# Interface chemistry of a minibinder against a Myxococcales transcriptional repressor

The target was a transcriptional repressor from a Myxococcales bacterium: MAKRSTRQKRAIEQVLHHARGPLSARQIQAKASELCGSLSLATVYRIVATGAEAGDLVTVHLEDNVTRYEDKNRKHHHHFLCEDCEEVIDIQLPCETLAHRLPEGYAVTRHEITLYGRCAECA

The starting design was a 69-residue minibinder: QNPLARLKITDDGRIEVRLTYINPKGEEEEVSVIVPITVRENDAPLKSGREVTIPLGELIDEIKRAIRQ

The site centred on target residues A107 to Y116, a strand that paired with the binder's first strand through backbone hydrogen bonds. Beside it, the binder's helices covered hydrophobic target residues, including F80, L93, L102 and L115. All structures were computed, and each effect described here reflects how a structure prediction model rated the interface, not a measurement.

Each step added mutations to the running best, initially the starting design. Mutations always refer to the binder.

## The paired strand and its flanking helices

Step 1 introduced L4H+R6Y+R14L. Binder L4 had rested against target I91, L93 and L115, and R6 had no stable partner. Binder R14 had paired with target Y116 and formed salt bridges to E63 and E83. The variant ranked far worse and could not be placed reliably on the target. A polar histidine may have suited the hydrophobic patch poorly, although its effect could not be separated from the others.

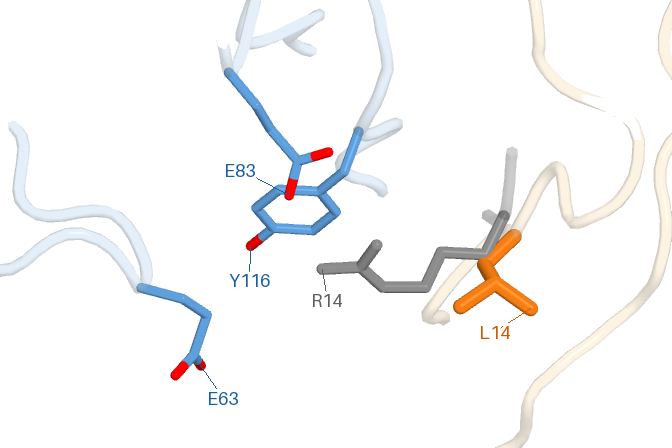
R14L beside target E63, E83 and Y116, with the old side chain gray, the new one orange and target residues blue. The close-ups each come from a single predicted structure, whose polar contacts are dashed; the text goes by what most predictions agree on, which may be fewer bonds.

Step 2 combined P3N+K8G+I22V+P55F. Binder P3 had grazed target Q92, K8 had touched target A120, I22 had met target A107 and T109, and P55 had no lasting contact. The set was predicted to be neutral. V22 lost target T109 but kept the backbone hydrogen bond to A107, suggesting that the larger side chain was dispensable.

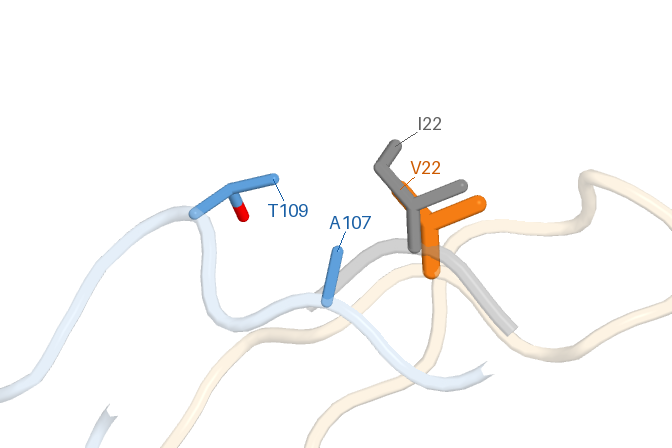
I22V with target A107 and T109.

In step 3, L4I+R14K+R18H+K64Y revisited positions 4 and 14. It also replaced binder R18, which had bonded to the target's H61 backbone and formed a salt bridge with E112, and binder K64, which had leaned on target P103. The modelled interface deteriorated sharply, leaving no dependable binding geometry. Histidine, shorter than arginine and usually uncharged, may have been unable to replace R18.

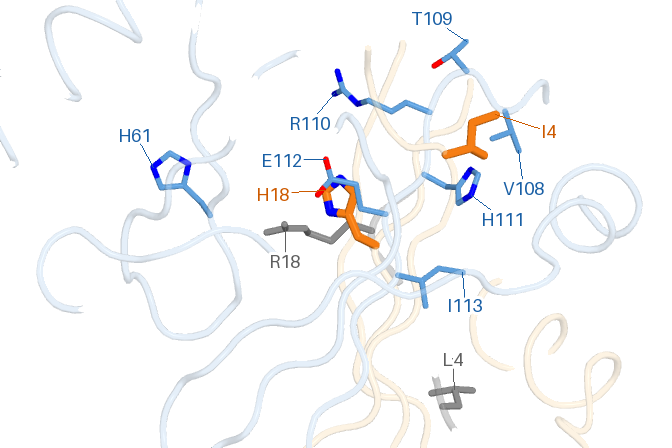
L4I+R18H laid onto the earlier design's pose, with target H61 and V108 to I113.

Step 4 tested L19I+I22V+P55Y. Binder L19 had nestled among target L102, V108 and H111, while I22 lay by target A107 and T109 and P55 was unengaged. Predicted affinity stayed about the same. I19 contacted target L98 and V108, apparently an even exchange of hydrophobic contacts, and Y55 found no steady partner.

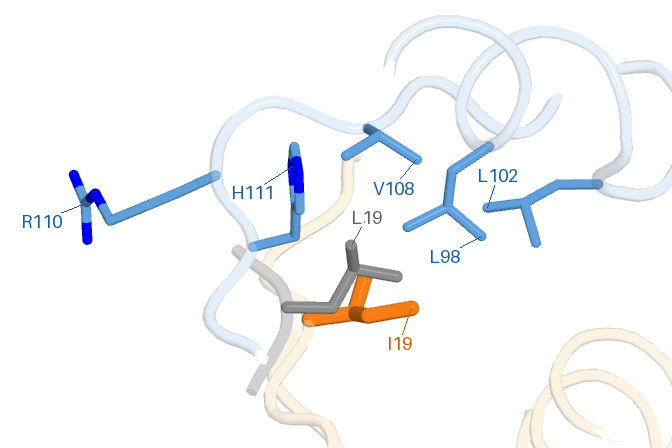
L19I among target L98, L102, V108, R110 and H111.

Step 5 made E16T+Y21V+I22L+P24R. Binder E16 had hydrogen-bonded to target Y116, despite lying near the like-charged E63, and the other residues had lined target G105 to A107 and T109. The design ranked worse. T16 kept its backbone pairing but lost the bond to target Y116, and binder L19 lost target L102 and V108. These losses may have outweighed any relief of charge repulsion.

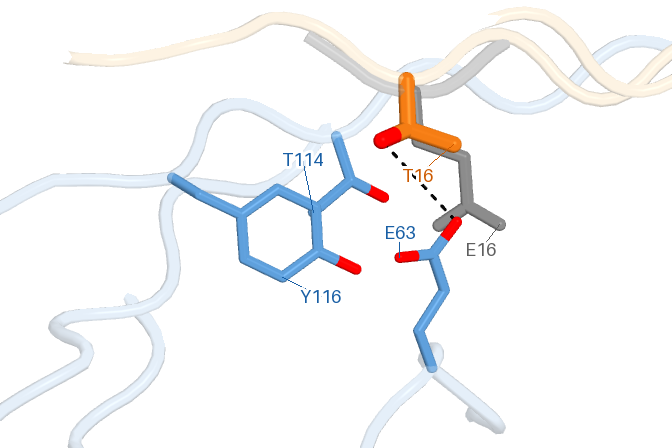
E16T with target E63, T114 and Y116.

## The hydrophobic face beside the strand

Step 6 brought G13F+I34V+V52I. Binder G13 and I34 had only brushed target Y116 and E63, respectively, and V52 had no persistent contact. The modelled interface improved, and this variant became the running best. F13 lay against target F80 and L115, while binder I9 lost its contact with F80. As neither V34 nor I52 engaged the target, the added aromatic surface was the likeliest cause, though it was not tested alone.

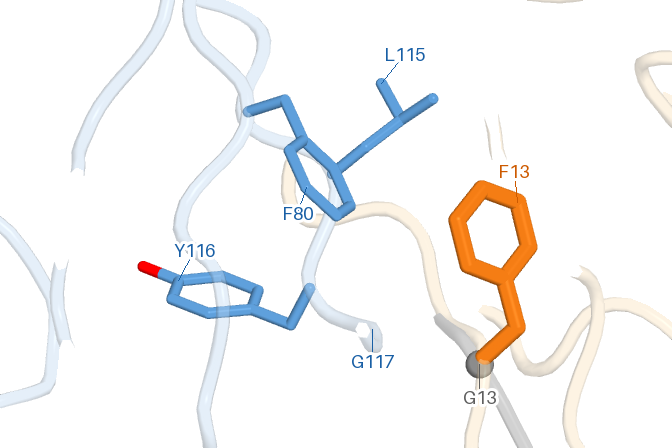
G13F with target F80, L115, Y116 and G117.

Step 7 applied P3L+R14F+I15Y. Binder P3 had been free of steady contacts, R14 still had its salt bridges, and I15 had touched target L115. Predicted affinity fell. F14 stayed paired with target Y116 without the salt bridges, Y15 remained on target L115, and binder D11 gained a salt bridge to target R118. Neighbouring aromatic rings may have fitted this end of the strand poorly.

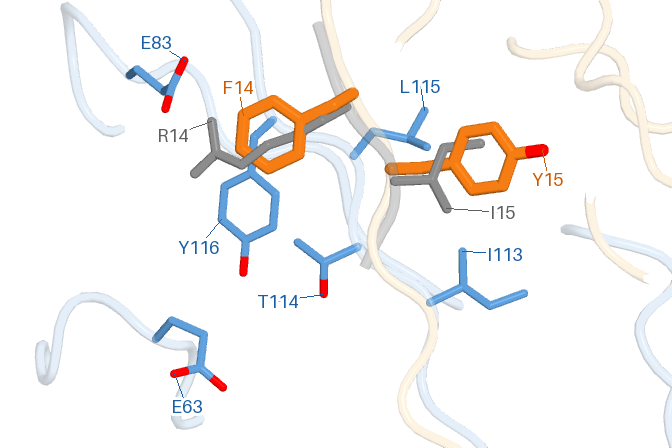
R14F+I15Y with target E63, E83 and I113 to Y116.

In step 8, V17I+Y21F altered the binder residues facing target I113 and Y106, respectively. The pair was predicted to be deleterious. Both contacts survived and I17 also reached target L98, although binder T20 lost its packing against target R110. The contacts offered no clear explanation.

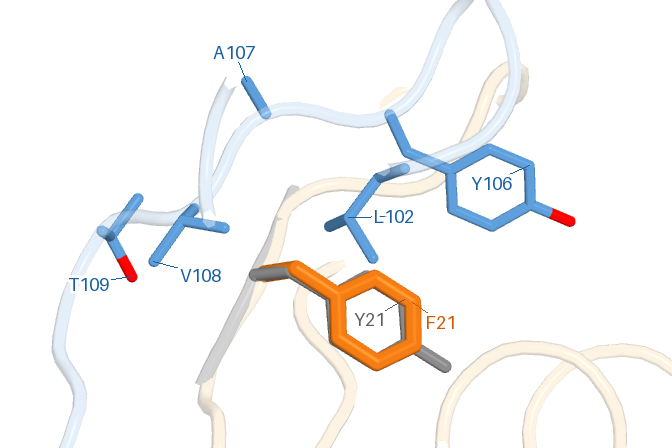
Y21F with target L102 and Y106 to T109.

Step 9 introduced I22V+D43K+P55Y+E62Y. Of the old residues, only I22 had consistently met the target, at A107 and T109. The variant ranked better and was carried forward. Y55 lay against target A99 and H100, with a backbone hydrogen bond to A99 and a further bond to R101. Y62 covered target L93 and P94, while K43 sat near the like-charged target R101.

The tyrosines plausibly helped by widening the interface. However, Y55 had made no such contacts in step 4, so its role seemed to depend on the surrounding sequence.

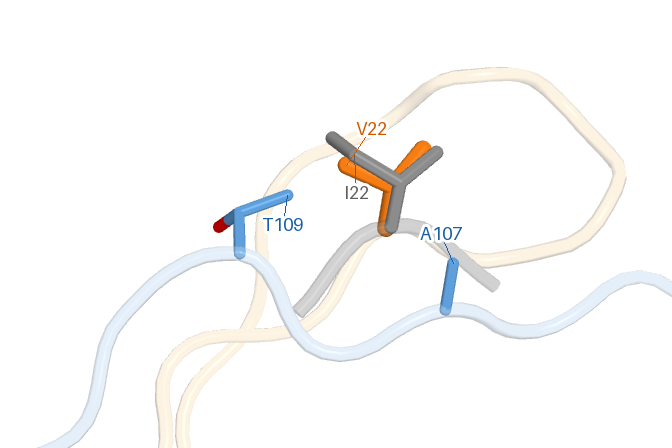
I22V beside target A107 and T109.

## The loops and the rim of the site

Step 10 tested R14D+I15L+S48D. Binder R14 had contacted target E83 and Y116, I15 had rested on target L115, and S48 had hydrogen-bonded to target Y106. The ranking was essentially unchanged, and the mutations were not kept. D14 preserved the backbone pairing and D48 the hydrogen bond, while L15 made only glancing contacts. The salt bridge to target E83 therefore appeared dispensable in this background.

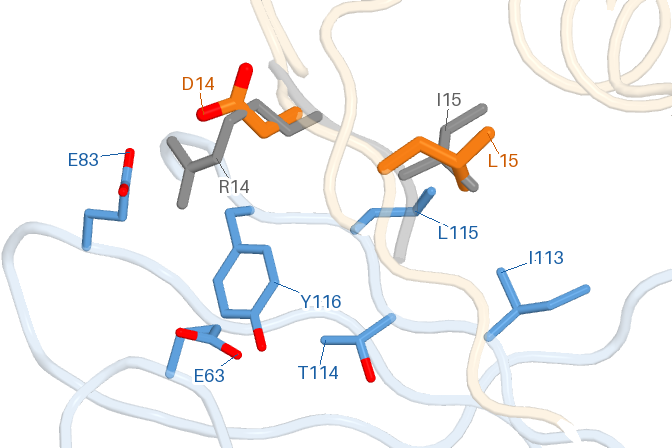
R14D+I15L with target E63, E83 and I113 to Y116.

Step 11 combined D12E+L46Y+Y62Q+I63Y. Binder D12 had formed a salt bridge with target R118, and L46 had sat among target L102, P103 and Y106. Binder Y62 had covered target L93 and P94, and I63 had touched target L115. Predicted affinity fell steeply. The salt bridge disappeared, Y46 and Q62 held no stable contacts, and Y63 met target L102 instead. Loss of hydrophobic packing at several sites probably contributed.

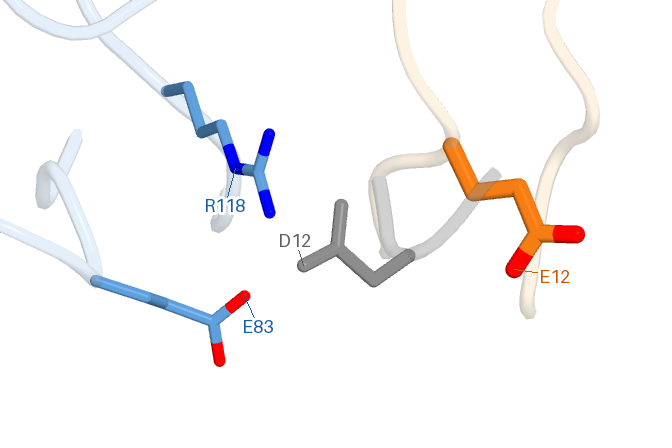
D12E with target E83 and R118.

In step 12, D12Y+N23I+I52Y again replaced the partner of target R118. Binder N23 had lain against target Y106, and I52 against target H100 and L102. The combination was predicted to be strongly deleterious, and the binder's position became uncertain. Crowding at position 52 or the loss of the aspartate's charge were possible causes.

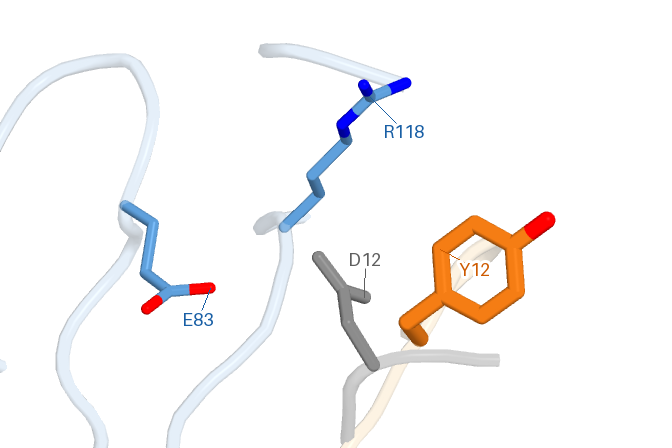
D12Y beside target E83 and R118.

## The middle of the strand and the adjoining target loop

Step 13 made L19K+I37N. Binder L19 had contacted target V108 and H111, whereas I37 had no regular partner. Predicted affinity rose, giving a new running best. K19 lay along target L98, H100 and V108 and hydrogen-bonded to H100 and H111, while binder N37 remained unengaged. Lysine probably suited this mixed site because its chain can lie against nonpolar groups while its amine reaches the histidines, although an indirect effect of I37N remained possible.

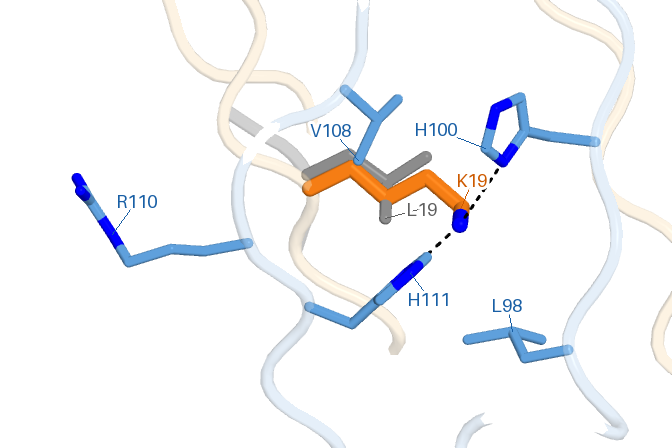
L19K among target L98, H100, V108, R110 and H111.

Step 14 applied R6D+K19I+R50E. Binder R6 had lacked a stable contact, K19 had bridged the target histidines, and R50 had touched target P103. The design ranked far worse. The binder shifted, I19 retained only target V108, and E50 merely skimmed target P94. Losing the histidine bonds was a likely factor, but the charge reversals may have added to it.

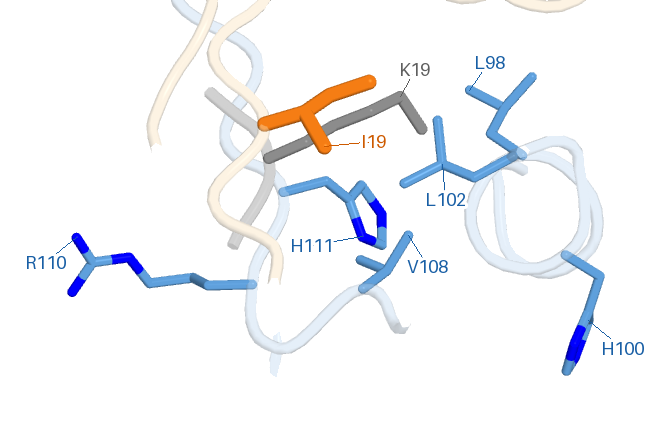
K19I with target L98, H100, L102, V108, R110 and H111.

Step 15 introduced L7M+R18W+N23P+Y55F. In that order, the old residues had contacted target I89; H61 and E112; Y106; and A99 and H100. The modelled interface deteriorated severely, and no trustworthy arrangement emerged. Tryptophan could not supply the arginine's salt bridge, and proline may have distorted the end of the paired strand.

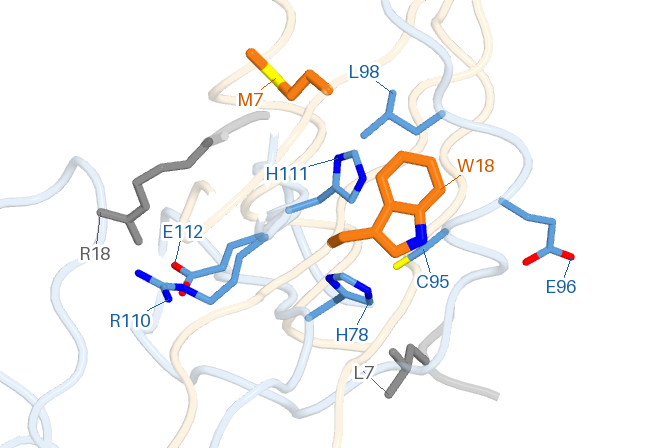
L7M+R18W laid onto the earlier design's pose, with target H78, C95, E96, L98 and R110 to E112.

Step 16 tested N42V+R50E. Binder N42 had no sustained contact, and R50 had rested on target P103. The pair was predicted to be neutral and was not retained. E50 kept that contact and added a hydrogen bond to target Y106, which suggested that R50E alone did not explain step 14.

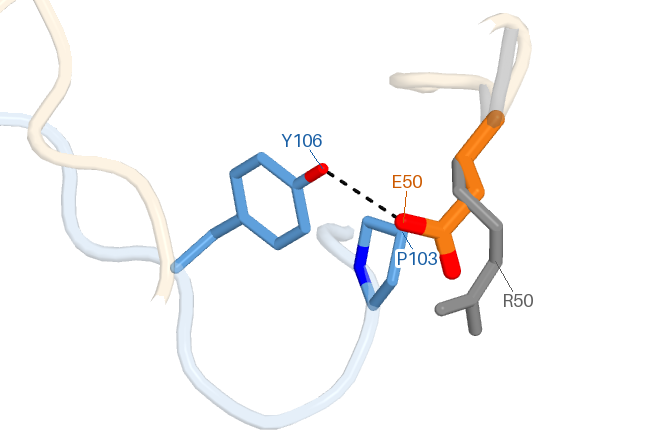
R50E with target P103 and Y106.

## The interface as a whole

The overall best design came from step 13 and ranked far better than the start, with a confidently predicted interface. It carried G13F+L19K+I22V+I34V+I37N+D43K+V52I+P55Y+E62Y.

Its sequence was: QNPLARLKITDDFRIEVRKTYVNPKGEEEEVSVVVPNTVRENKAPLKSGREITIYLGELIDYIKRAIRQ

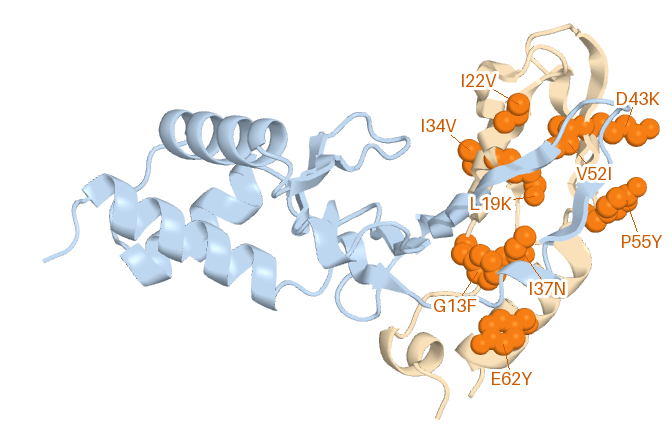
The final complex, with the target pale blue, the binder pale orange and side chains that differ from the start as orange spheres.

The predictions favored a binder whose residues 14 to 22 paired with the target strand. Along it, they favored E16 bonding to target Y116, R18 opposite target E112, and K19 reaching target H100 and H111. Aspartate at position 14 and valine at 22 were tolerated, with the backbone pairing intact. Around the strand, the preferred designs placed aromatic residues at binder positions 13, 55 and 62, against target L115, A99/H100 and L93/P94, respectively, and kept aliphatic residues at 4, 46, 52 and 63.

Because mutations always came in groups, the cautions remained inferences. The predictions argued against replacing binder R18 or K19, making position 4 polar, putting tyrosine at 15, 46, 52 or 63, and introducing proline at the end of the paired strand.